# Minibinder variants against a Vibrionaceae universal stress protein

The target was a universal stress protein from Vibrionaceae.

Target sequence: MNYKHILVAIELSEDSNLLIDKAVFFAKQFQAEVSFIHIDGTHGEIYPELIDIQKDHNECPVSEHSIEQLQKFERYADYKIKHCFVGTGNLSDKLESTINDSQVDLLICGHHHDFWSKLLSYSKHLINKSPVDILVVPIS

Starting binder sequence: PSPLELLIRIADVLIGKDGNVYIFFNAYSQLKTESMRREAFDLLRKDLPKADRIIVIKEDGSSYEVPN

Predicted complex (target, then binder):
Amino acid sequence: MNYKHILVAIELSEDSNLLIDKAVFFAKQFQAEVSFIHIDGTHGEIYPELIDIQKDHNECPVSEHSIEQLQKFERYADYKIKHCFVGTGNLSDKLESTINDSQVDLLICGHHHDFWSKLLSYSKHLINKSPVDILVVPIS
Amino acid sequence: PSPLELLIRIADVLIGKDGNVYIFFNAYSQLKTESMRREAFDLLRKDLPKADRIIVIKEDGSSYEVPN
Repeated sequence: MNYKHILVAIELSEDSNLLIDKAVFFAKQFQAEVSFIHIDGTHGEIYPELIDIQKDHNECPVSEHSIEQLQKFERYADYKIKHCFVGTGNLSDKLESTINDSQVDLLICGHHHDFWSKLLSYSKHLINKSPVDILVVPIS
Repeated sequence: PSPLELLIRIADVLIGKDGNVYIFFNAYSQLKTESMRREAFDLLRKDLPKADRIIVIKEDGSSYEVPN
């Protein structure tokens, strides 16, 4: 396995630290880049695009509290985070394009009902044609 | 919960774009006996019927393929 860009699915909970630690460990082994993605499912709003909050903080569709938490995770990583993508609602169309545009070759996610359930819904349809490897990590 | 969901609570699982599923045992895995591993893998086959191969990566780096 020779990964160049690892994308970590971040939830705003403390167990995301485990995912980040594992991603940074592999990134150091492969000399890979690391990016974050967070999909906010707590709002009723649907925002059609993923926003990189490292480039444009003022267009983000999520709360300032959520942005502050993501920035805390960036500092916790103690490793350069190339992109921090944020979105709301259904992520299927924008996830694939973001993976391709950023040349992501590994997606790391935890066993969480929201993100994992959404990914399983899309992955089962595309499981033999996924553009990226998916590592599912056991977390509480 | 499906057998896959139970397995991912105790082992890292890599779903490869090559159509293979890789299961990494770690120091905290509760699948310590051959009988427990066999049961888990049989259930995993039922949950992932379109996976081409299921490959187990041991802590020493050796691997084996789970039979169909």

All structures and outcomes here were computed, and none was measured.

## The binder's first strand

D12->E with P67->A was predicted to leave the complex about as stable as the starting design, which remained the incumbent. On the binder's first strand, E12 kept the salt bridge that D12 had made with target K22 and also lay against target K22, V137 and P138. Binder E5 gained a backbone hydrogen bond to target H111, while loop position 67 had no lasting contact in either form. The added contacts brought no evident benefit.

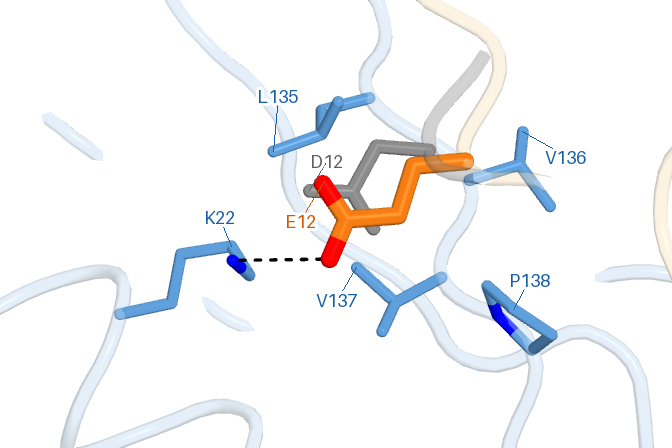
D12->E is shown near target K22, V137 and P138, with the old side chain gray, the new one orange and target residues blue. Throughout, dashed lines are the polar contacts of just the one model drawn; a bond that most other predictions lack is treated as absent in the text.

Two substitutions in the same strand, L14->A and G16->S, were predicted to destabilize the complex. Binder L14 had rested against target M1, D133, I134 and L135, while G16 had only grazed target I127 and D133. The variant could not be placed reliably on the target. Losing leucine's nonpolar bulk was a plausible cause, although the serine may have contributed.

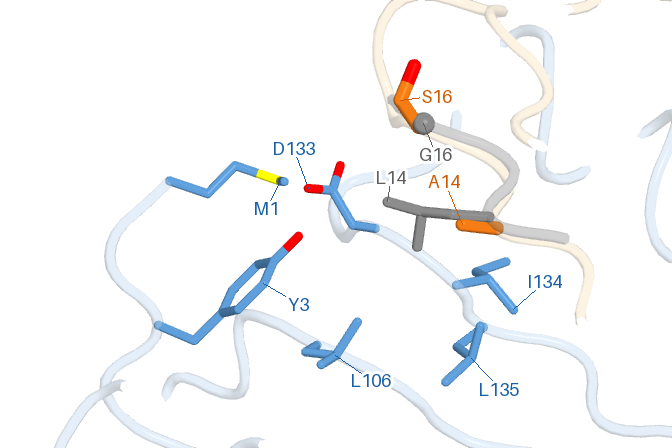
L14->A and G16->S appear with target M1, D133, I134 and L135.

On its own, V13->W caused a large predicted destabilization. The backbone of binder V13 had hydrogen-bonded to that of target V136, as neighboring strands do in a sheet, and with tryptophan no dependable binding arrangement emerged. The rigid indole was probably too large to fit where the strands met.

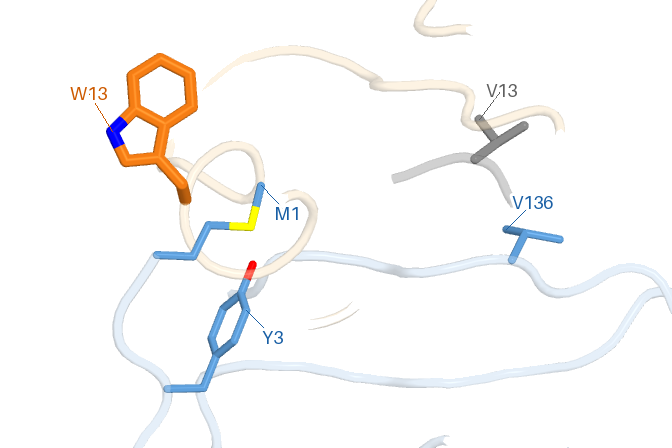
V13->W is laid onto the earlier design's pose beside target M1, Y3 and V136.

## The second helix and the strand pairing

The design carrying D47->F and D52->K was predicted to stabilize the complex greatly and became the incumbent. D47, in the binder's second helix, had made no lasting contact, whereas F47 settled against W116 in a target helix. Binder loop position 52 stayed out of the interface. Offering an aromatic ring instead of a charge to a nonpolar surface was the likelier explanation, though neither substitution was tested alone.

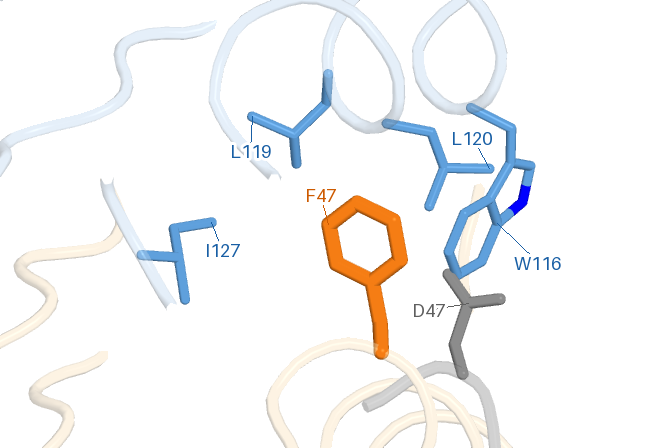
D47->F is shown with target W116, L119, L120 and I127.

Combining D12->Q with F47->W destabilized the predicted complex relative to this new incumbent. Binder Q12 replaced the salt bridge to target K22 with a hydrogen bond and leaned on target P138. Binder W47 met target W116 and L119 and formed a backbone hydrogen bond to target S123, while binder V21 and K50 gained contact with target I127. The weaker polar pairing or the larger ring might have carried a cost, but the contacts did not settle the matter.

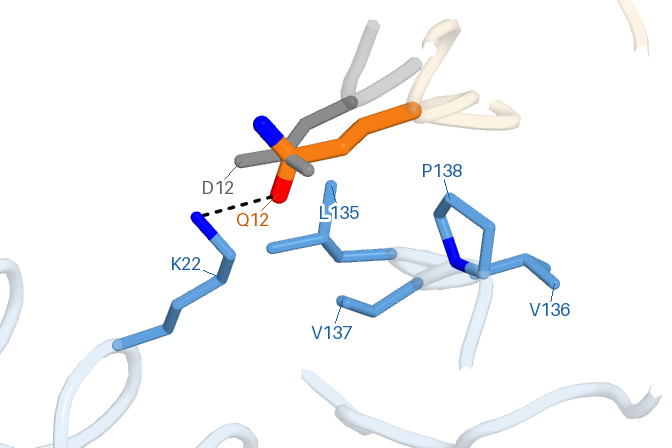
D12->Q appears beside target K22, V137 and P138.

V13->I was predicted to stabilize the complex and was carried forward. Binder I13 preserved the backbone hydrogen bond with target V136, and binder K50 gained contact with target I127. Isoleucine retains valine's strand-favoring branched shape and adds a little nonpolar volume, which may have improved the fit, although it made no new contact itself.

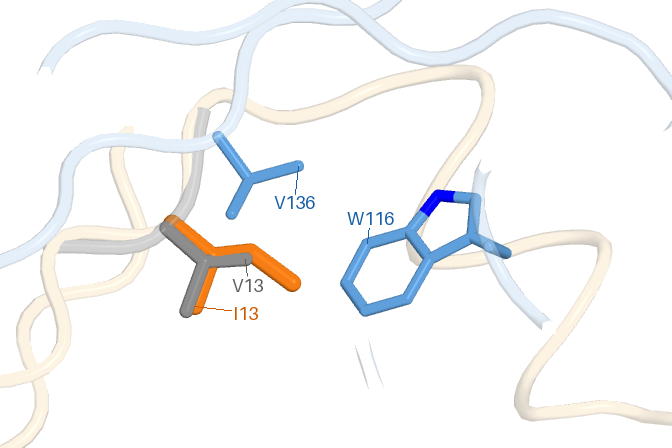
V13->I is shown with target W116 and V136.

## The loop after the second helix and the region around target K22

With K50->D, predicted stability was essentially unchanged, and the incumbent stayed. Binder K50 had lain along target I127 and N128, which the shorter aspartate only brushed. Tolerance of both a charge reversal and looser contact suggested that this loop side chain contributed little.

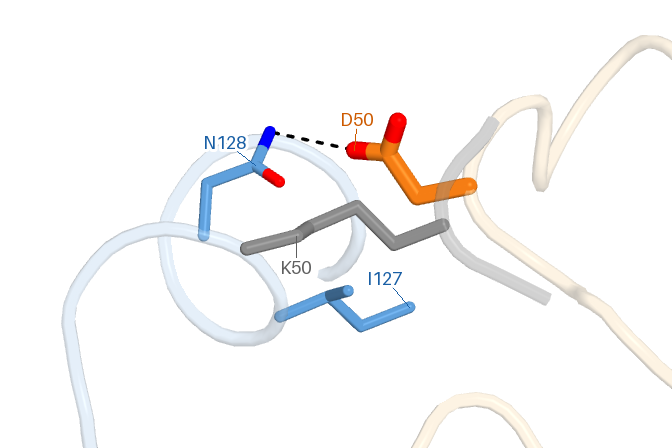
K50->D appears next to target I127 and N128.

R9->V together with D12->L was predicted to destabilize the complex. In the binder's first helix, R9 had skimmed target P138, and V9 was similarly marginal near target H111 and P138. Binder L12 gave up the salt bridge and contact with target K22 in exchange for target L135, V137 and P138. Leaving that lysine altogether may have hurt, but so may placing valine, a poor helix former, in the helix.

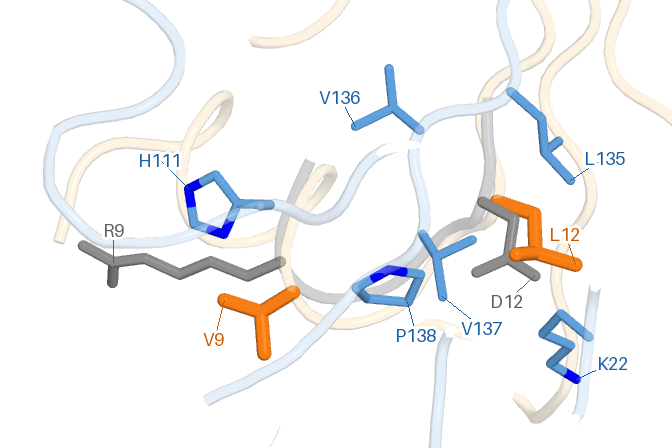
D12->L and R9->V are shown with target K22, H111, L135, V137 and P138.

The loop substitutions L48->A and P49->W gave a less stable modelled complex. Binder L48 had nestled against target I127, which alanine scarcely reached. Binder P49 had rested on target K124, whereas tryptophan made only glancing contact with target S123. Although binder V21 picked up contact with target I127, the loop had probably lost a close fit, and perhaps the rigidity supplied by proline.

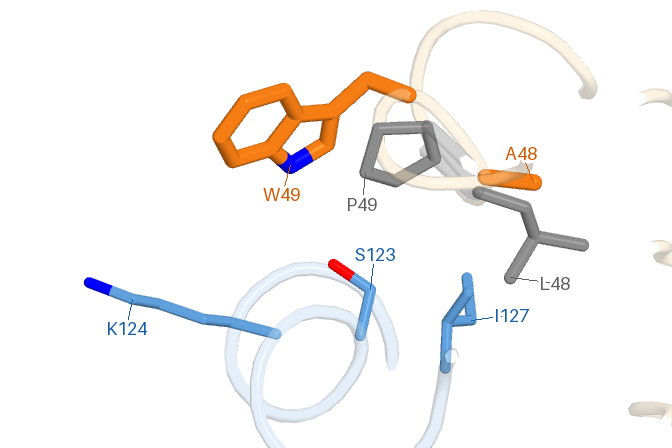
L48->A and P49->W appear with target S123, K124 and I127.

## The first strand and the binder's loops

The pairing of L14->I and F47->L was predicted to destabilize the complex. Binder I14 kept contact with target L135 but exchanged target M1 for F26. Binder L47 touched target W116 and L120, whereas the incumbent's F47 had rested on L120. Both sites remained nonpolar and engaged, so side-chain shape may have mattered, though the contacts did not reveal at which site.

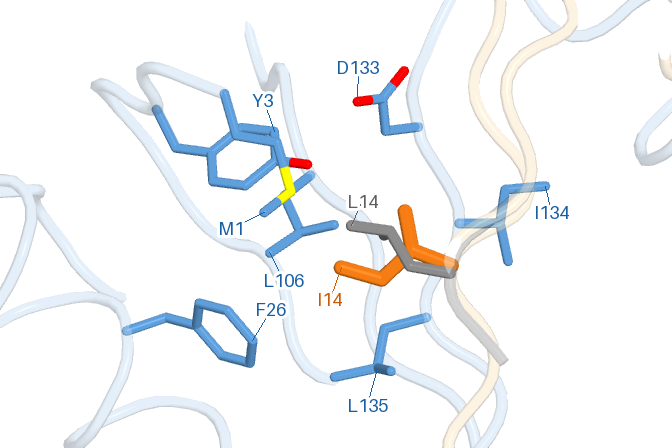
L14->I is shown among target M1, Y3, F26 and L135.

A large predicted destabilization followed from I13->N alone. Binder I13 had paired through its backbone with target V136, but the asparagine variant found no trustworthy placement. Asparagine is polar and a poor strand former, so the side chain here seemed to matter even though the hydrogen bond belonged to the backbone.

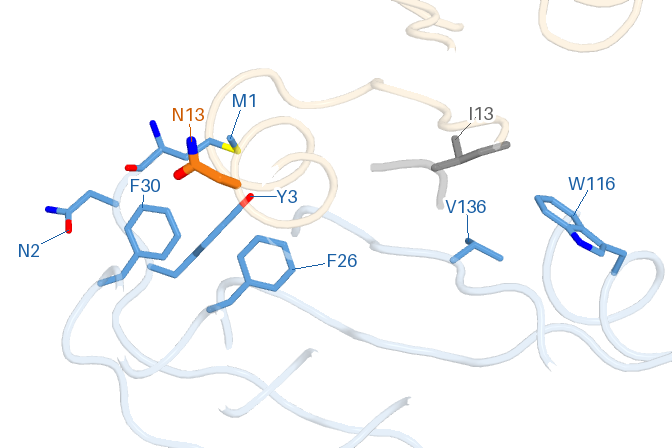
I13->N is laid onto the earlier design's pose, with target residues including Y3, W116 and V136.

D12->M neither stabilized nor destabilized the predicted complex appreciably and was not kept. Binder M12 lost the salt bridge but still lay against target K22, and it spread over target F26, L135, V137 and P138. Meanwhile, binder L14 lost contact with target M1. The salt bridge therefore appeared replaceable, perhaps because broader nonpolar contact compensated for it.

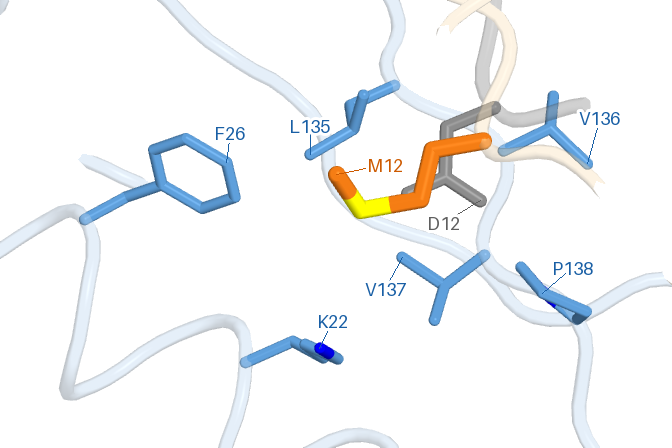
D12->M appears with target K22, F26, L135, V137 and P138.

The design with K17->Y and K50->R was predicted to destabilize the complex severely. Binder K17, in the loop after the first strand, had lain across target P131 and V132 and made a backbone hydrogen bond to target D133. Binder K50 had contacted target I127 and N128. The variant's position on the target was uncertain. The earlier tolerance of aspartate at binder position 50 pointed toward the tyrosine as the cause, without clearing the arginine.

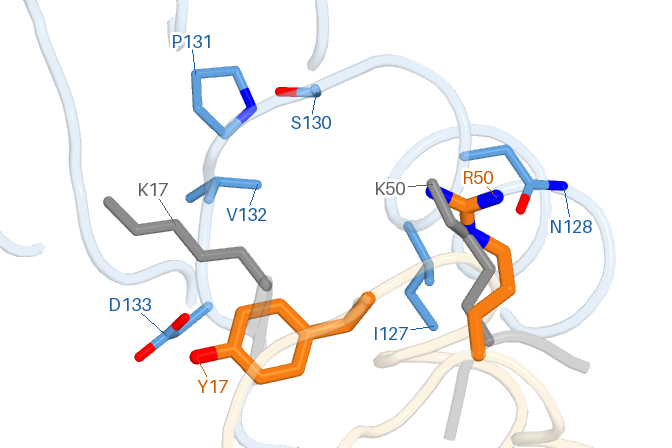
K17->Y and K50->R are laid onto the earlier design's pose near target I127, N128, P131, V132 and D133.

Introducing L14->M and K50->L destabilized the computed complex. Binder M14 retained target M1 and L135 and added D133, while binder L50 kept target I127 but lost N128. Elsewhere, binder Y22, F24 and L48 gained contact with target M1, L135 and L119, respectively, and binder I8 parted from target H111. These changes did not readily explain the outcome, and they showed that a busier interface need not be favored.

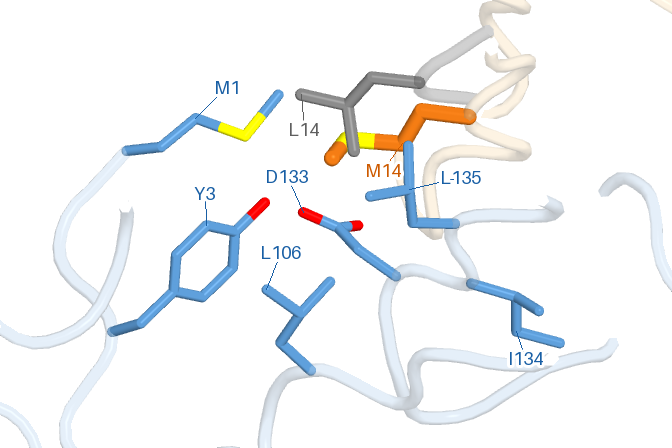
L14->M is shown with target M1, D133, I134 and L135.

## The surface around target W116, L119 and L120

I10->Y with I13->L was predicted to stabilize the complex, and this design became the incumbent. Binder L13 kept the backbone hydrogen bond to target V136 and now also reached target W116 and L119. Y10, in the binder's first helix, just grazed target P138, where I10 had made no lasting contact.

Nearby, binder L7 met target W116, binder L48 met target L119, and binder F47 gained a backbone hydrogen bond to target S123. Binder I8 and F47 lost contact with target H111 and L120, respectively. Leucine plausibly linked the strand pairing to the nonpolar helical surface, but its effect was not separated from the tyrosine's.

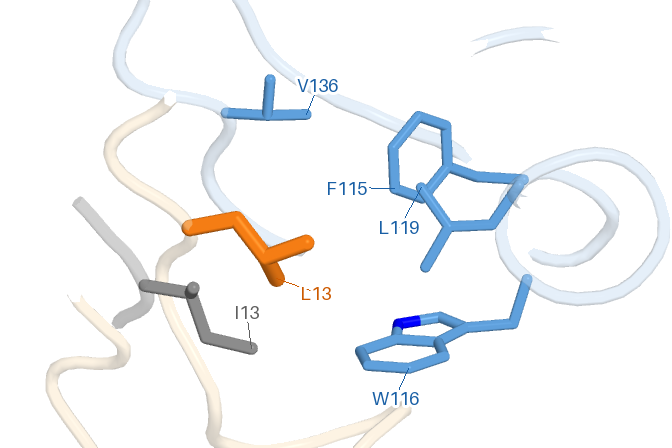
I13->L appears with target F115, W116, L119 and V136.

Together, L13->Y and L14->P sharply destabilized the predicted complex. The binder adopted a different pose, with position 13 no longer engaging target W116, L119 or V136, and position 14 no longer engaging target M1 or L135. Proline lacks a backbone amide hydrogen and tends to disrupt strands, while tyrosine may have been too bulky, as tryptophan seemed to be. Either could have undone the pairing.

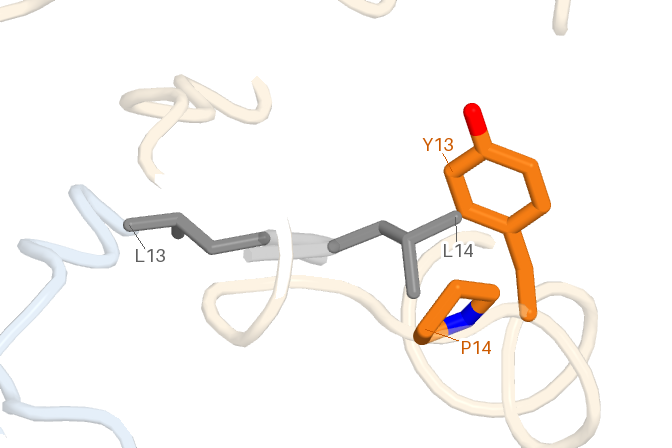
L13->Y and L14->P are shown with the old binder laid onto the new pose and no target residue near enough to draw.

K46->W with A51->G was predicted to destabilize the complex greatly. K46 in the binder's second helix and A51 in the following loop had only brushed target L120 and I127, respectively, and neither replacement held a contact. Further away, binder L7 lost target W116, and binder L13 and F47 lost target L119. The substitutions may have shifted the helix or loosened the loop, disturbing the nonpolar cluster indirectly.

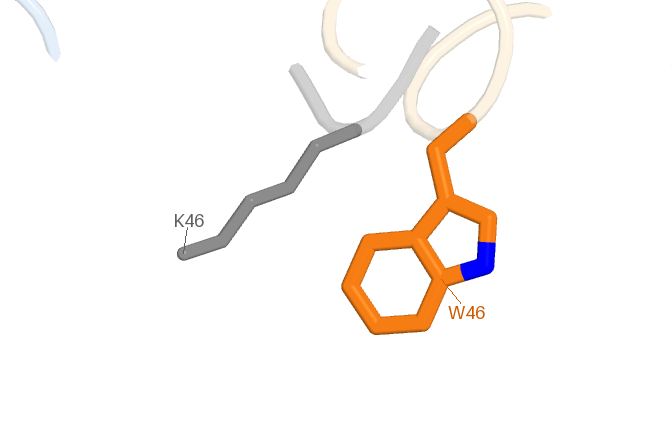
K46->W is shown with no target residue near enough to draw.

## The whole interface

The best design overall came from I10->Y with I13->L. Relative to the start, it carried I10->Y, V13->L, D47->F and D52->K, which together were predicted to stabilize the complex greatly, and its interface was modelled with confidence.

Final binder sequence: PSPLELLIRYADLLIGKDGNVYIFFNAYSQLKTESMRREAFDLLRKFLPKAKRIIVIKEDGSSYEVPN

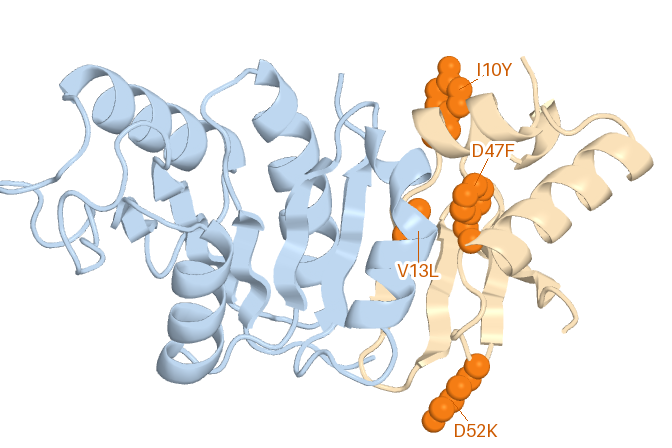
The whole final complex is shown with the target pale blue, the binder pale orange and side chains that differ from the start as orange spheres.

The predictions favored a binder that combined strand pairing with nonpolar cover for the target's helical surface. The backbones of binder L13 and I15 paired with target V136 and I134, while binder L7, I8, L13, L44, F47, L48 and P49 collectively covered target W116, L119 and L120.

On the binder, position 13 did best with a medium aliphatic side chain, isoleucine or leucine. Leucine at 14 and 48, phenylalanine at 47, proline at 49 and lysine at 17 were also favored, although that evidence came from paired substitutions. Position 12 accepted an acid or methionine lying against target K22, and position 50 accepted either charge.

The predictions argued against large aromatics or asparagine at binder position 13 and, less directly, against proline in the pairing strand. They also called for caution around binder K46 and A51, where light contact with the target did not make a substitution safe.